# Mutational series of a minibinder against a Faecalibaculum phosphoesterase

Target phosphoesterase (possibly a single domain): MKIVAASDSHGRDILDDIVRWEPDADLYLHCGDLEDDPRRYPQWLFVKGNNDWMYDMPLTREILFQGLHIYLCHGHTFPYSCRQQAIAREAGEEHCTLALYGHTHVHDDRQIGSVRLVNPGSCWMSRDGRPASYAVITAEDGDISVKFKYEDQWPKDSGADRKKKRWFWQ

Starting 66-residue minibinder: MLNLIIIERDPDGRRPRVDPNRIDPEADVSEEAIRRKAPGDAPVPPFAVFAVRKMAAKLRAERRAQ

In silico complex, binder last:
């Protein structure tokens, strides 16, 4: 099973591009701070970030799919000093083995007890000096693998967009 | 059988449960059929329709390659 996780896009129109770059993903999960109408992106599942106050989205979600139990949140409702531990504890209480969070704009991949905890970073702007990112997560036979996709490595498929823009100016 | 379950929590810590379709890759997986199989009156999010149909297509393709 392949999961694409993105977060903190802050109104950047990038989610359709990520789907085009990762067309074989089984799930597209967004960890909050979309700052756009989630109905524009029907293939993505969203949670509410601290900047999504005007949209009706839940604070957390659990997804059980193909034997994998996933906890999805933004993370802004947890104290800064214990955020990762608190998320992993809540996910573990719900029997999740994978937890996805955002908010920090800093990618993260760690194991806390029975929970693999992953932050895909921001697909808009990172806060650790790295490029913008999203995560590709694969789960096979109980094994979870995480790969971060950084903006400087994203496909340059703006050729169609360049052709469309140049044609428009003609 | 494929199972997809989505559970939501609101700000007061309550956990409303959506009990979506069971997925049979050999069954009708049209959007209408998925909605009919959802128990109760719980809405089926568009995400679930996409996920179910994509996985069913993969499983059918794997069977044809045998």
């Amino acid at each position: 099973m392949k999961i694409v996780a993105a977060s903190d896009s802050h109104g950047r129109d990038i989610l359709d591009d990520i789907v085009r770059w990762e067309p074989d993903a089984d799930l597209y999960l967004h960890c909050g701070d979309l700052e756009d109408d989630p109905r524009r992106y029907p293939q993505w599942l969203f949670v509410k970030g601290n900047n999504d106050w005007m949209y009706d989205m839940p604070l957390t979600r659990e997804i059980l799919f193909q034997g994998l139990h996933i906890y999805l949140c933004h993370g802004h409702t947890f104290p800064y000093s214990c955020r990762q531990q608190a998320i992993a504890r809540e996910a573990g209480e719900e029997h999740c083995t994978l937890a996805l969070y955002g908010h920090t704009h800093v990618h993260d991949d760690r194991q806390i007890g029975s929970v693999r905890l992953v932050n895909p970073g921001s697909c808009w702007m990172s806060r650790d000096g790295r490029p913008a990112s999203y995560a590709v997560i694969t789960a096979e036979d109980g094994d979870i693998s995480v790969k971060f996709k950084y903006e400087d490595q994203w496909p340059k498929d703006s050729g169609a967009d360049r052709k469309k823009k140049r044609w428009f100016w003609q | 059988m494929l199972n997809l379950i989505i559970i939501e929590r609101d700000p007061d810590g309550r956990r409303p449960r959506v009990d979506p379709n069971r997925i049979d890759p050999e069954a009708d997986v049209s959007e209408e059929a998925i909605r009919r199989k959802a128990p109760g009156d719980a809405p089926v999010p568009p995400f679930a329709v996409f996920a179910v149909r994509k996985m069913a297509a993969k499983l059918r393709a794997e069977r044809r390659a045998q």

The site includes the target strand from Leu59 to Phe65, flanked by Pro58 and Gln66. Nearby lie the target segments Pro23 to Leu29 and Pro42 to Leu45, which mix hydrophobic and polar groups. All structures and effects described here are computed predictions, with no experimental test behind them. Each candidate is made from and compared with the reference, the best design so far, beginning with the starting sequence.

(1) Grafting I7Y, P11A and M55L onto the reference leaves its predicted grip on the target about the same. The mutations lie in the binder's first strand, the following loop and the second helix, respectively. Neither design can be placed reliably on the target, so there are no contacts to compare, and the starting sequence remains the reference.

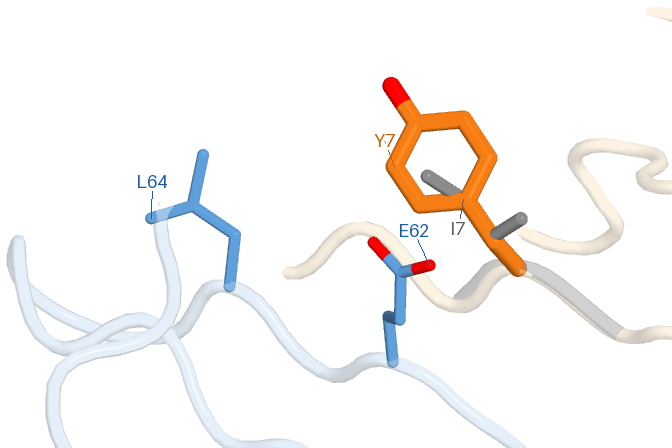
I7Y near target Glu62 and Leu64, with the old side chain in gray, the new one in orange and target residues in blue. Dashes in these pictures mark polar contacts in a single prediction; only those that persist from model to model count as bonds in the text.

(2) The binder is modified through D10M, and its predicted affinity rises sharply. A well-defined complex appears, in which Met10, in the loop after the first strand, rests against target Pro58. A flexible, nonpolar side chain probably suits the proline ring better than a carboxylate, which might also be repelled by nearby target Asp56. This candidate becomes the reference.

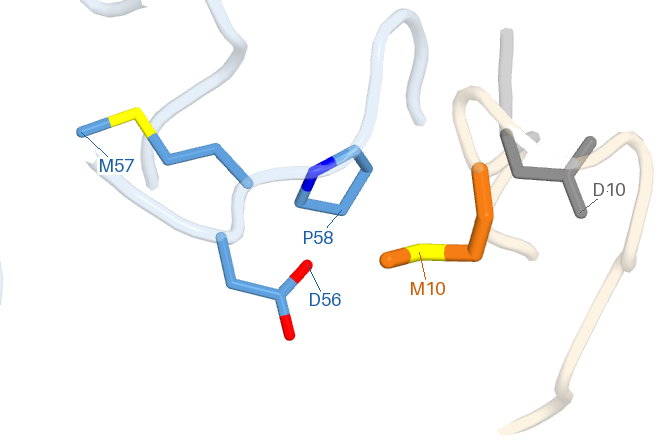
D10M beside target Asp56, Met57 and Pro58.

(3) With the reference as the baseline, L2V, I5T and E8Q together raise predicted affinity. All lie in the first strand. Val2 grazes target Phe65 as well as Gln66, and Thr5 keeps the backbone hydrogen bond to target Leu64 without the packing that isoleucine supplies. Gln8 still lies against target Pro58 and Arg61, with a hydrogen bond to the arginine replacing the salt bridge. Binder Met1 and Asn3 gain backbone hydrogen bonds to target Gln66, while binder Ile6 loses its packing against Arg61. Firmer anchoring of the N terminus may explain the gain, although no single mutation can be credited. All are carried forward.

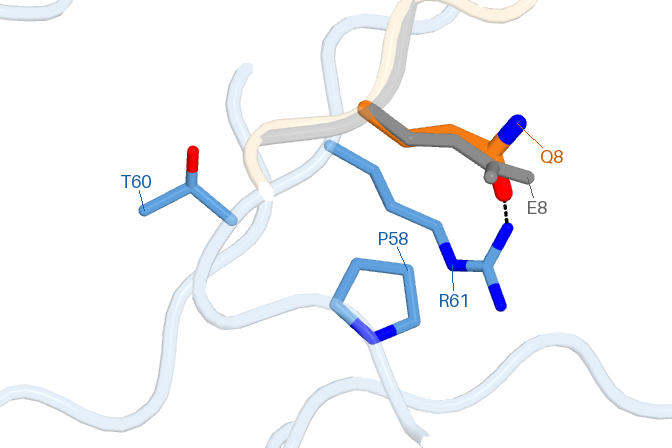
E8Q beside target Pro58, Thr60 and Arg61.

(4) Swapped into the reference, P39T boosts predicted binding. Neither proline nor threonine at this loop position makes a persistent contact with the target, so the contacts do not explain the improvement. Thr39 is retained.

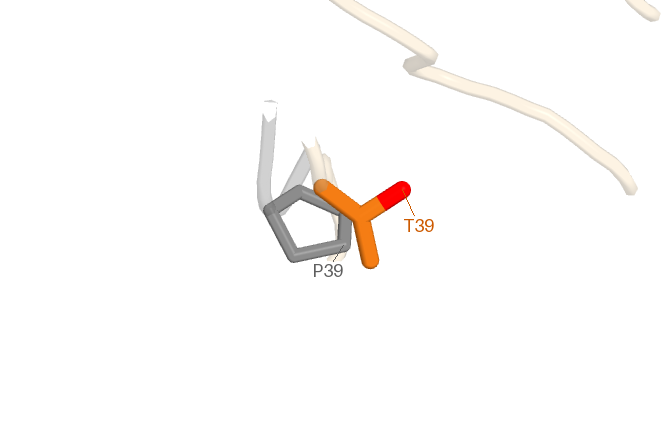
P39T, with no target residue near enough to be shown.

(5) Grafting Q8L and K54E onto the reference greatly loosens its predicted grip, and the binder no longer has a reliable placement. In the reference, Gln8 hydrogen-bonds to target Arg61, and Lys54 on the second helix bonds to target Tyr28 and the backbone of Pro23 and Ala25. A leucine side chain cannot hydrogen-bond, and glutamate cannot replace lysine as a donor to backbone carbonyls. Either loss could be responsible, and neither mutation is kept.

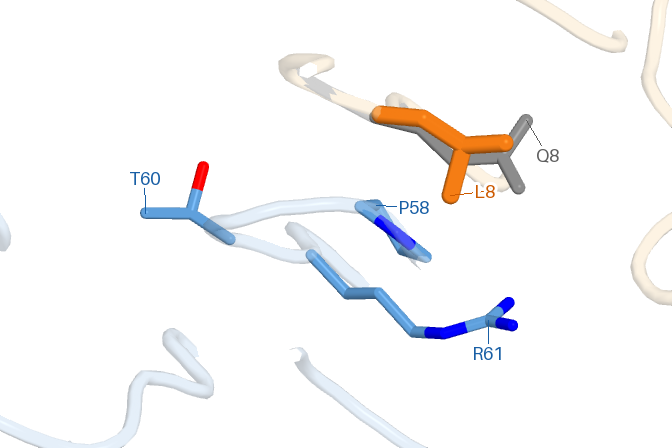
Q8L beside target Pro58, Thr60 and Arg61.

(6) The binder is modified through M10F, A51M and K58E, and its predicted affinity falls steeply. The bound arrangement becomes uncertain. Beforehand, Met10 rests on target Pro58, while on the second helix Ala51 skims target Asp26, Leu27 and Phe65, and Lys58 forms a salt bridge with Asp26. Glu58 would set like charges together, and the larger residues at 10 and 51 might crowd the interface, but these effects cannot be separated. The reference stands.

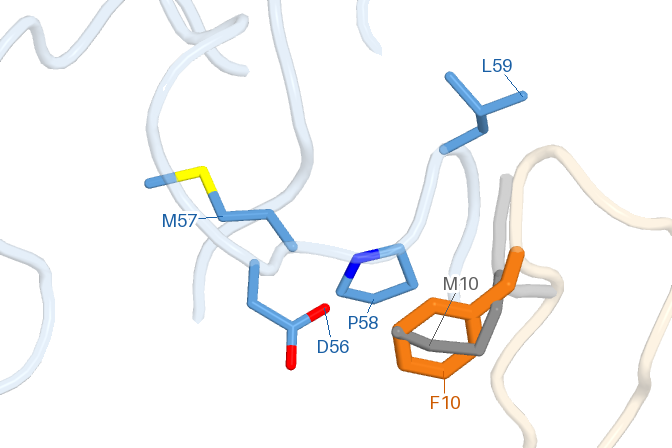
M10F beside target Asp56, Met57, Pro58 and Leu59.

(7) With the reference as the baseline, V2S, V29T and F50A lower predicted affinity by a wide margin, leaving no dependable model of the complex. Phe50, on the second helix, normally lies against target Pro42 and Gln43, whereas Val2 makes only light contact and Val29, in a loop, makes no lasting one. Removal of the aromatic ring is a plausible cause, though the other mutations may contribute. The candidate is set aside.

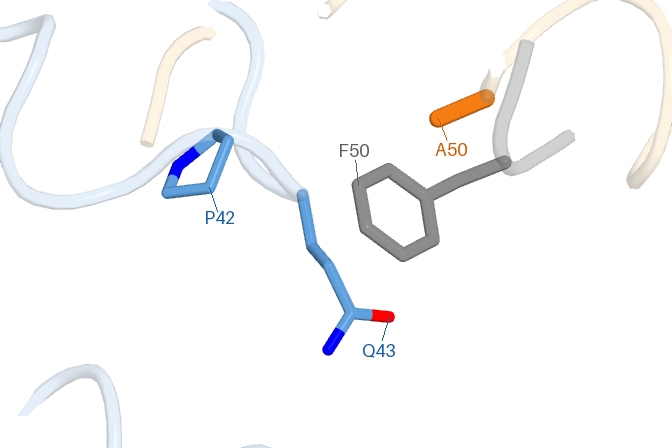
F50A near target Pro42 and Gln43, with the variant superimposed on the earlier design's pose.

(8) Swapped into the reference, R53Q does not appreciably alter predicted binding. Neither side chain at this second-helix position steadily engages the target, which suggests that its charge matters little. Binder Phe47 gains packing against target Gln43 without evident benefit, and Arg53 stays.

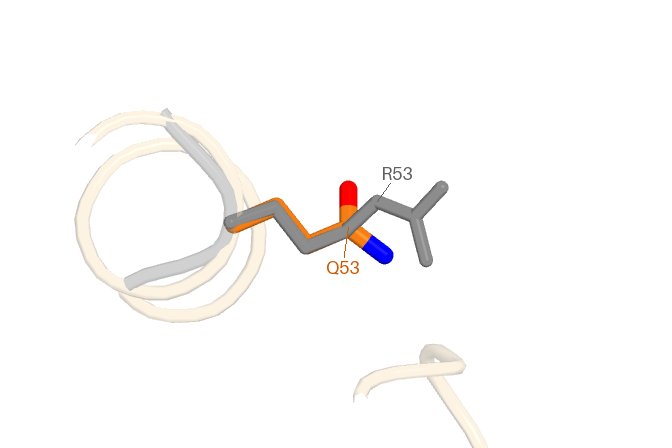
R53Q, with no target residue close enough to appear.

(9) Grafting V2S and K58R onto the reference severely loosens its predicted grip, and the binder's position becomes unresolved. Serine removes the small hydrophobic group beside target Phe65 and Gln66. Arginine preserves the charge that Lys58 offers target Asp26, but differs in shape and reach. V2S also appears in candidate 7, which casts suspicion on it, yet neither candidate isolates it. Both mutations are dropped.

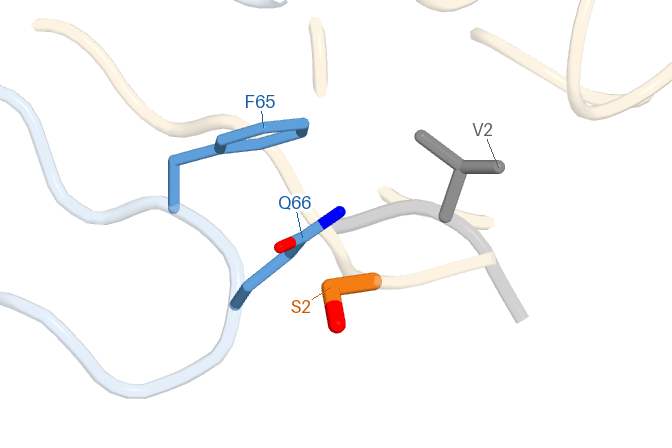
V2S beside target Phe65 and Gln66.

(10) The binder is modified through V2Y alone, and its modelled affinity falls sharply. Tyr2 presses against target Gln66, which valine only brushes, and the backbone hydrogen bonds from binder Met1 and Asn3 to that glutamine disappear. The bulky ring probably displaces the end of the strand, and new packing of binder Pro45 against target Leu45 does not compensate. Val2 is kept.

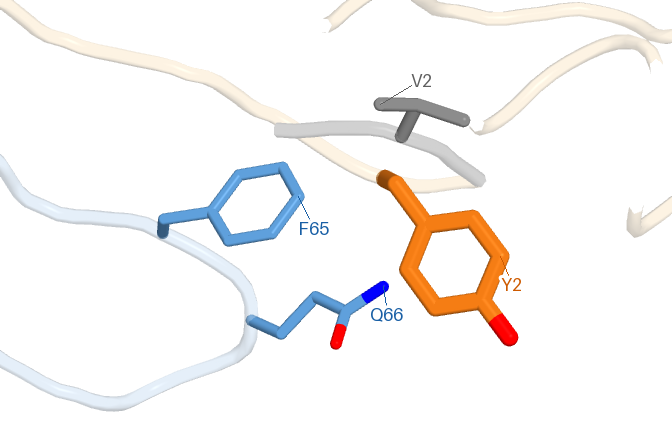
V2Y beside target Phe65 and Gln66.

(11) Relative to the reference, I6L and Q66R keep predicted affinity near baseline. Packing at strand position 6 shifts from target Leu45 to Ile63, and binder Ile7 gains contact with target Glu62, apparently an even exchange. The binder's own residue 66, at its C terminus, has no stable target contact in either form. The reference is unchanged.

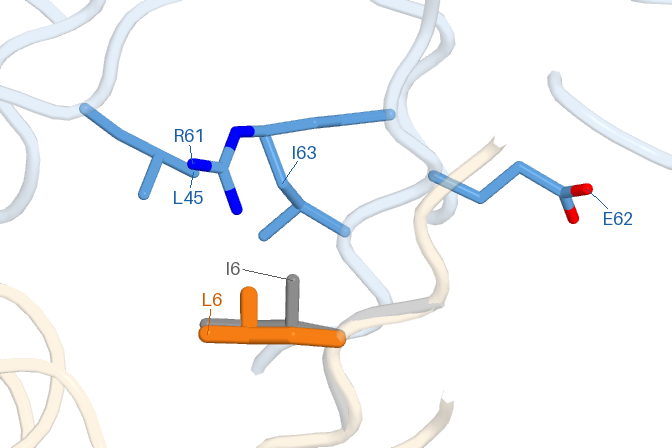
I6L among target Leu45, Arg61, Glu62 and Ile63.

(12) Swapped into the reference, I7Q and L59Q impair predicted binding. Gln7 preserves the backbone hydrogen bond to target Glu62, and binder position 59, on the second helix, still only grazes target Gln66. Binder Arg15 loses its salt bridges to target Glu62 and Glu94, although this need not be the cause. Replacing hydrophobic residues with glutamine could instead disturb the binder's own packing. Neither mutation is adopted.

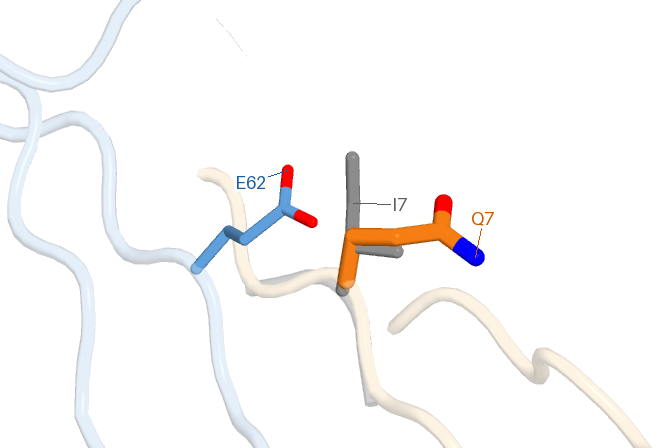
I7Q beside target Glu62.

(13) Grafting I7V onto the reference leaves its predicted grip essentially unchanged. Valine, like isoleucine, is β-branched and suits a strand, and the backbone bond to target Glu62 persists. Binder Phe47 picks up contact with target Gln43, but the reference keeps Ile7.

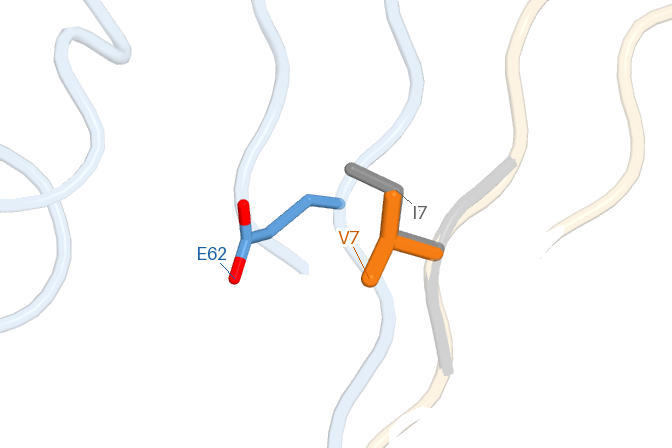
I7V beside target Glu62.

(14) The binder is modified through I7H, and its predicted affinity holds steady. His7 keeps the backbone bond to target Glu62 and also packs against it, while binder Ile6 gains contact with target Arg61 and Ile63. The Arg15 salt bridges are lost as in candidate 12, so they appear either dispensable or offset here by the added packing. The mutation is not carried forward.

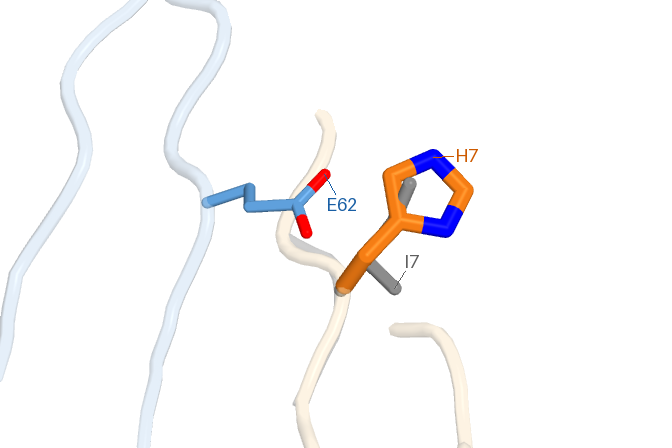
I7H beside target Glu62.

(15) With the reference as the baseline, D19G and N21I raise predicted affinity. Position 19 lies in a loop and position 21 in the second strand, and neither engages the target steadily before or after. Binder Ile6 regains packing against target Arg61. Glycine may ease a turn and isoleucine may favor the strand, but the contacts offer little direct explanation. Both mutations enter the reference.

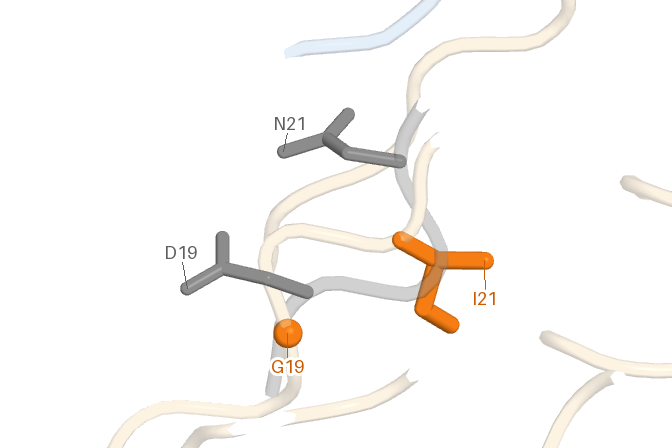
D19G and N21I, with no target residue near enough to be shown.

(16) Swapped into the reference, I6V makes little difference to predicted binding. The shorter side chain keeps its packing against target Arg61 and Ile63 but no longer reaches Leu45, suggesting that this contact is not essential from position 6. Ile6 stays.

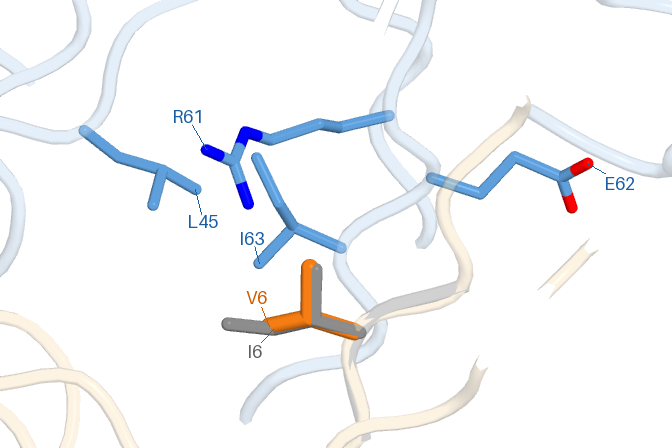
I6V among target Leu45, Arg61, Glu62 and Ile63.

The best design overall is candidate 15, which carries L2V, I5T, E8Q, D10M, D19G, N21I and P39T. Its interface is modelled with confidence, and it is predicted to bind far better than the starting design.

Final sequence: MVNLTIIQRMPDGRRPRVGPIRIDPEADVSEEAIRRKATGDAPVPPFAVFAVRKMAAKLRAERRAQ

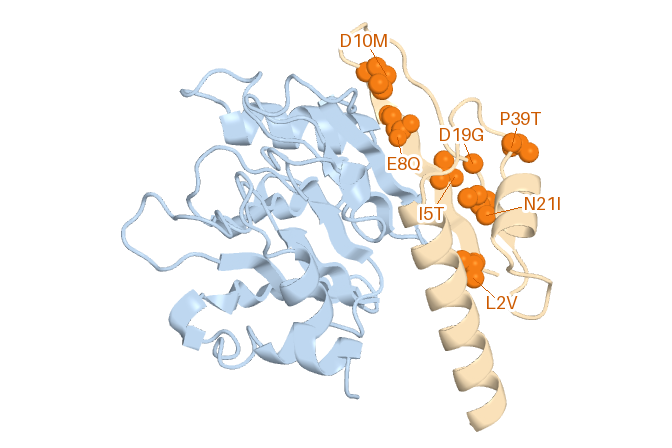
The final complex, with the target in pale blue, the binder in pale orange and side chains that differ from the start as orange spheres.

The predictions favor a binder strand that pairs with the target's, using the backbone of Asn3, Thr5, Ile7 and Arg9 along target Leu59 to Gln66. The clearest side-chain gain comes from methionine in place of aspartate at binder position 10, against target Pro58. Position 2 is best served by a compact hydrophobic residue such as valine, and position 8 carries a glutamine that hydrogen-bonds to target Arg61. Position 6 accepts isoleucine, leucine or valine, and position 7 accepts isoleucine, valine or histidine. Away from the interface, Thr39 and the pair Gly19 and Ile21 are also favored.

On the binder's second helix, the favored arrangement sets aromatic Phe47 against target Leu27, Leu29, Trp44 and Leu45, Phe50 against target Pro42 and Gln43, and Ala51 and Met55 against target Phe65. Lys54 donates hydrogen bonds to the target backbone and Tyr28, and Lys58 pairs with target Asp26. The predictions argue directly against tyrosine at binder position 2. On the evidence of combined mutations only, they also caution against serine at 2, leucine at 8, bulkier residues at 10 and 51, alanine at 50, replacement of Lys54 or Lys58, and glutamine at both 7 and 59.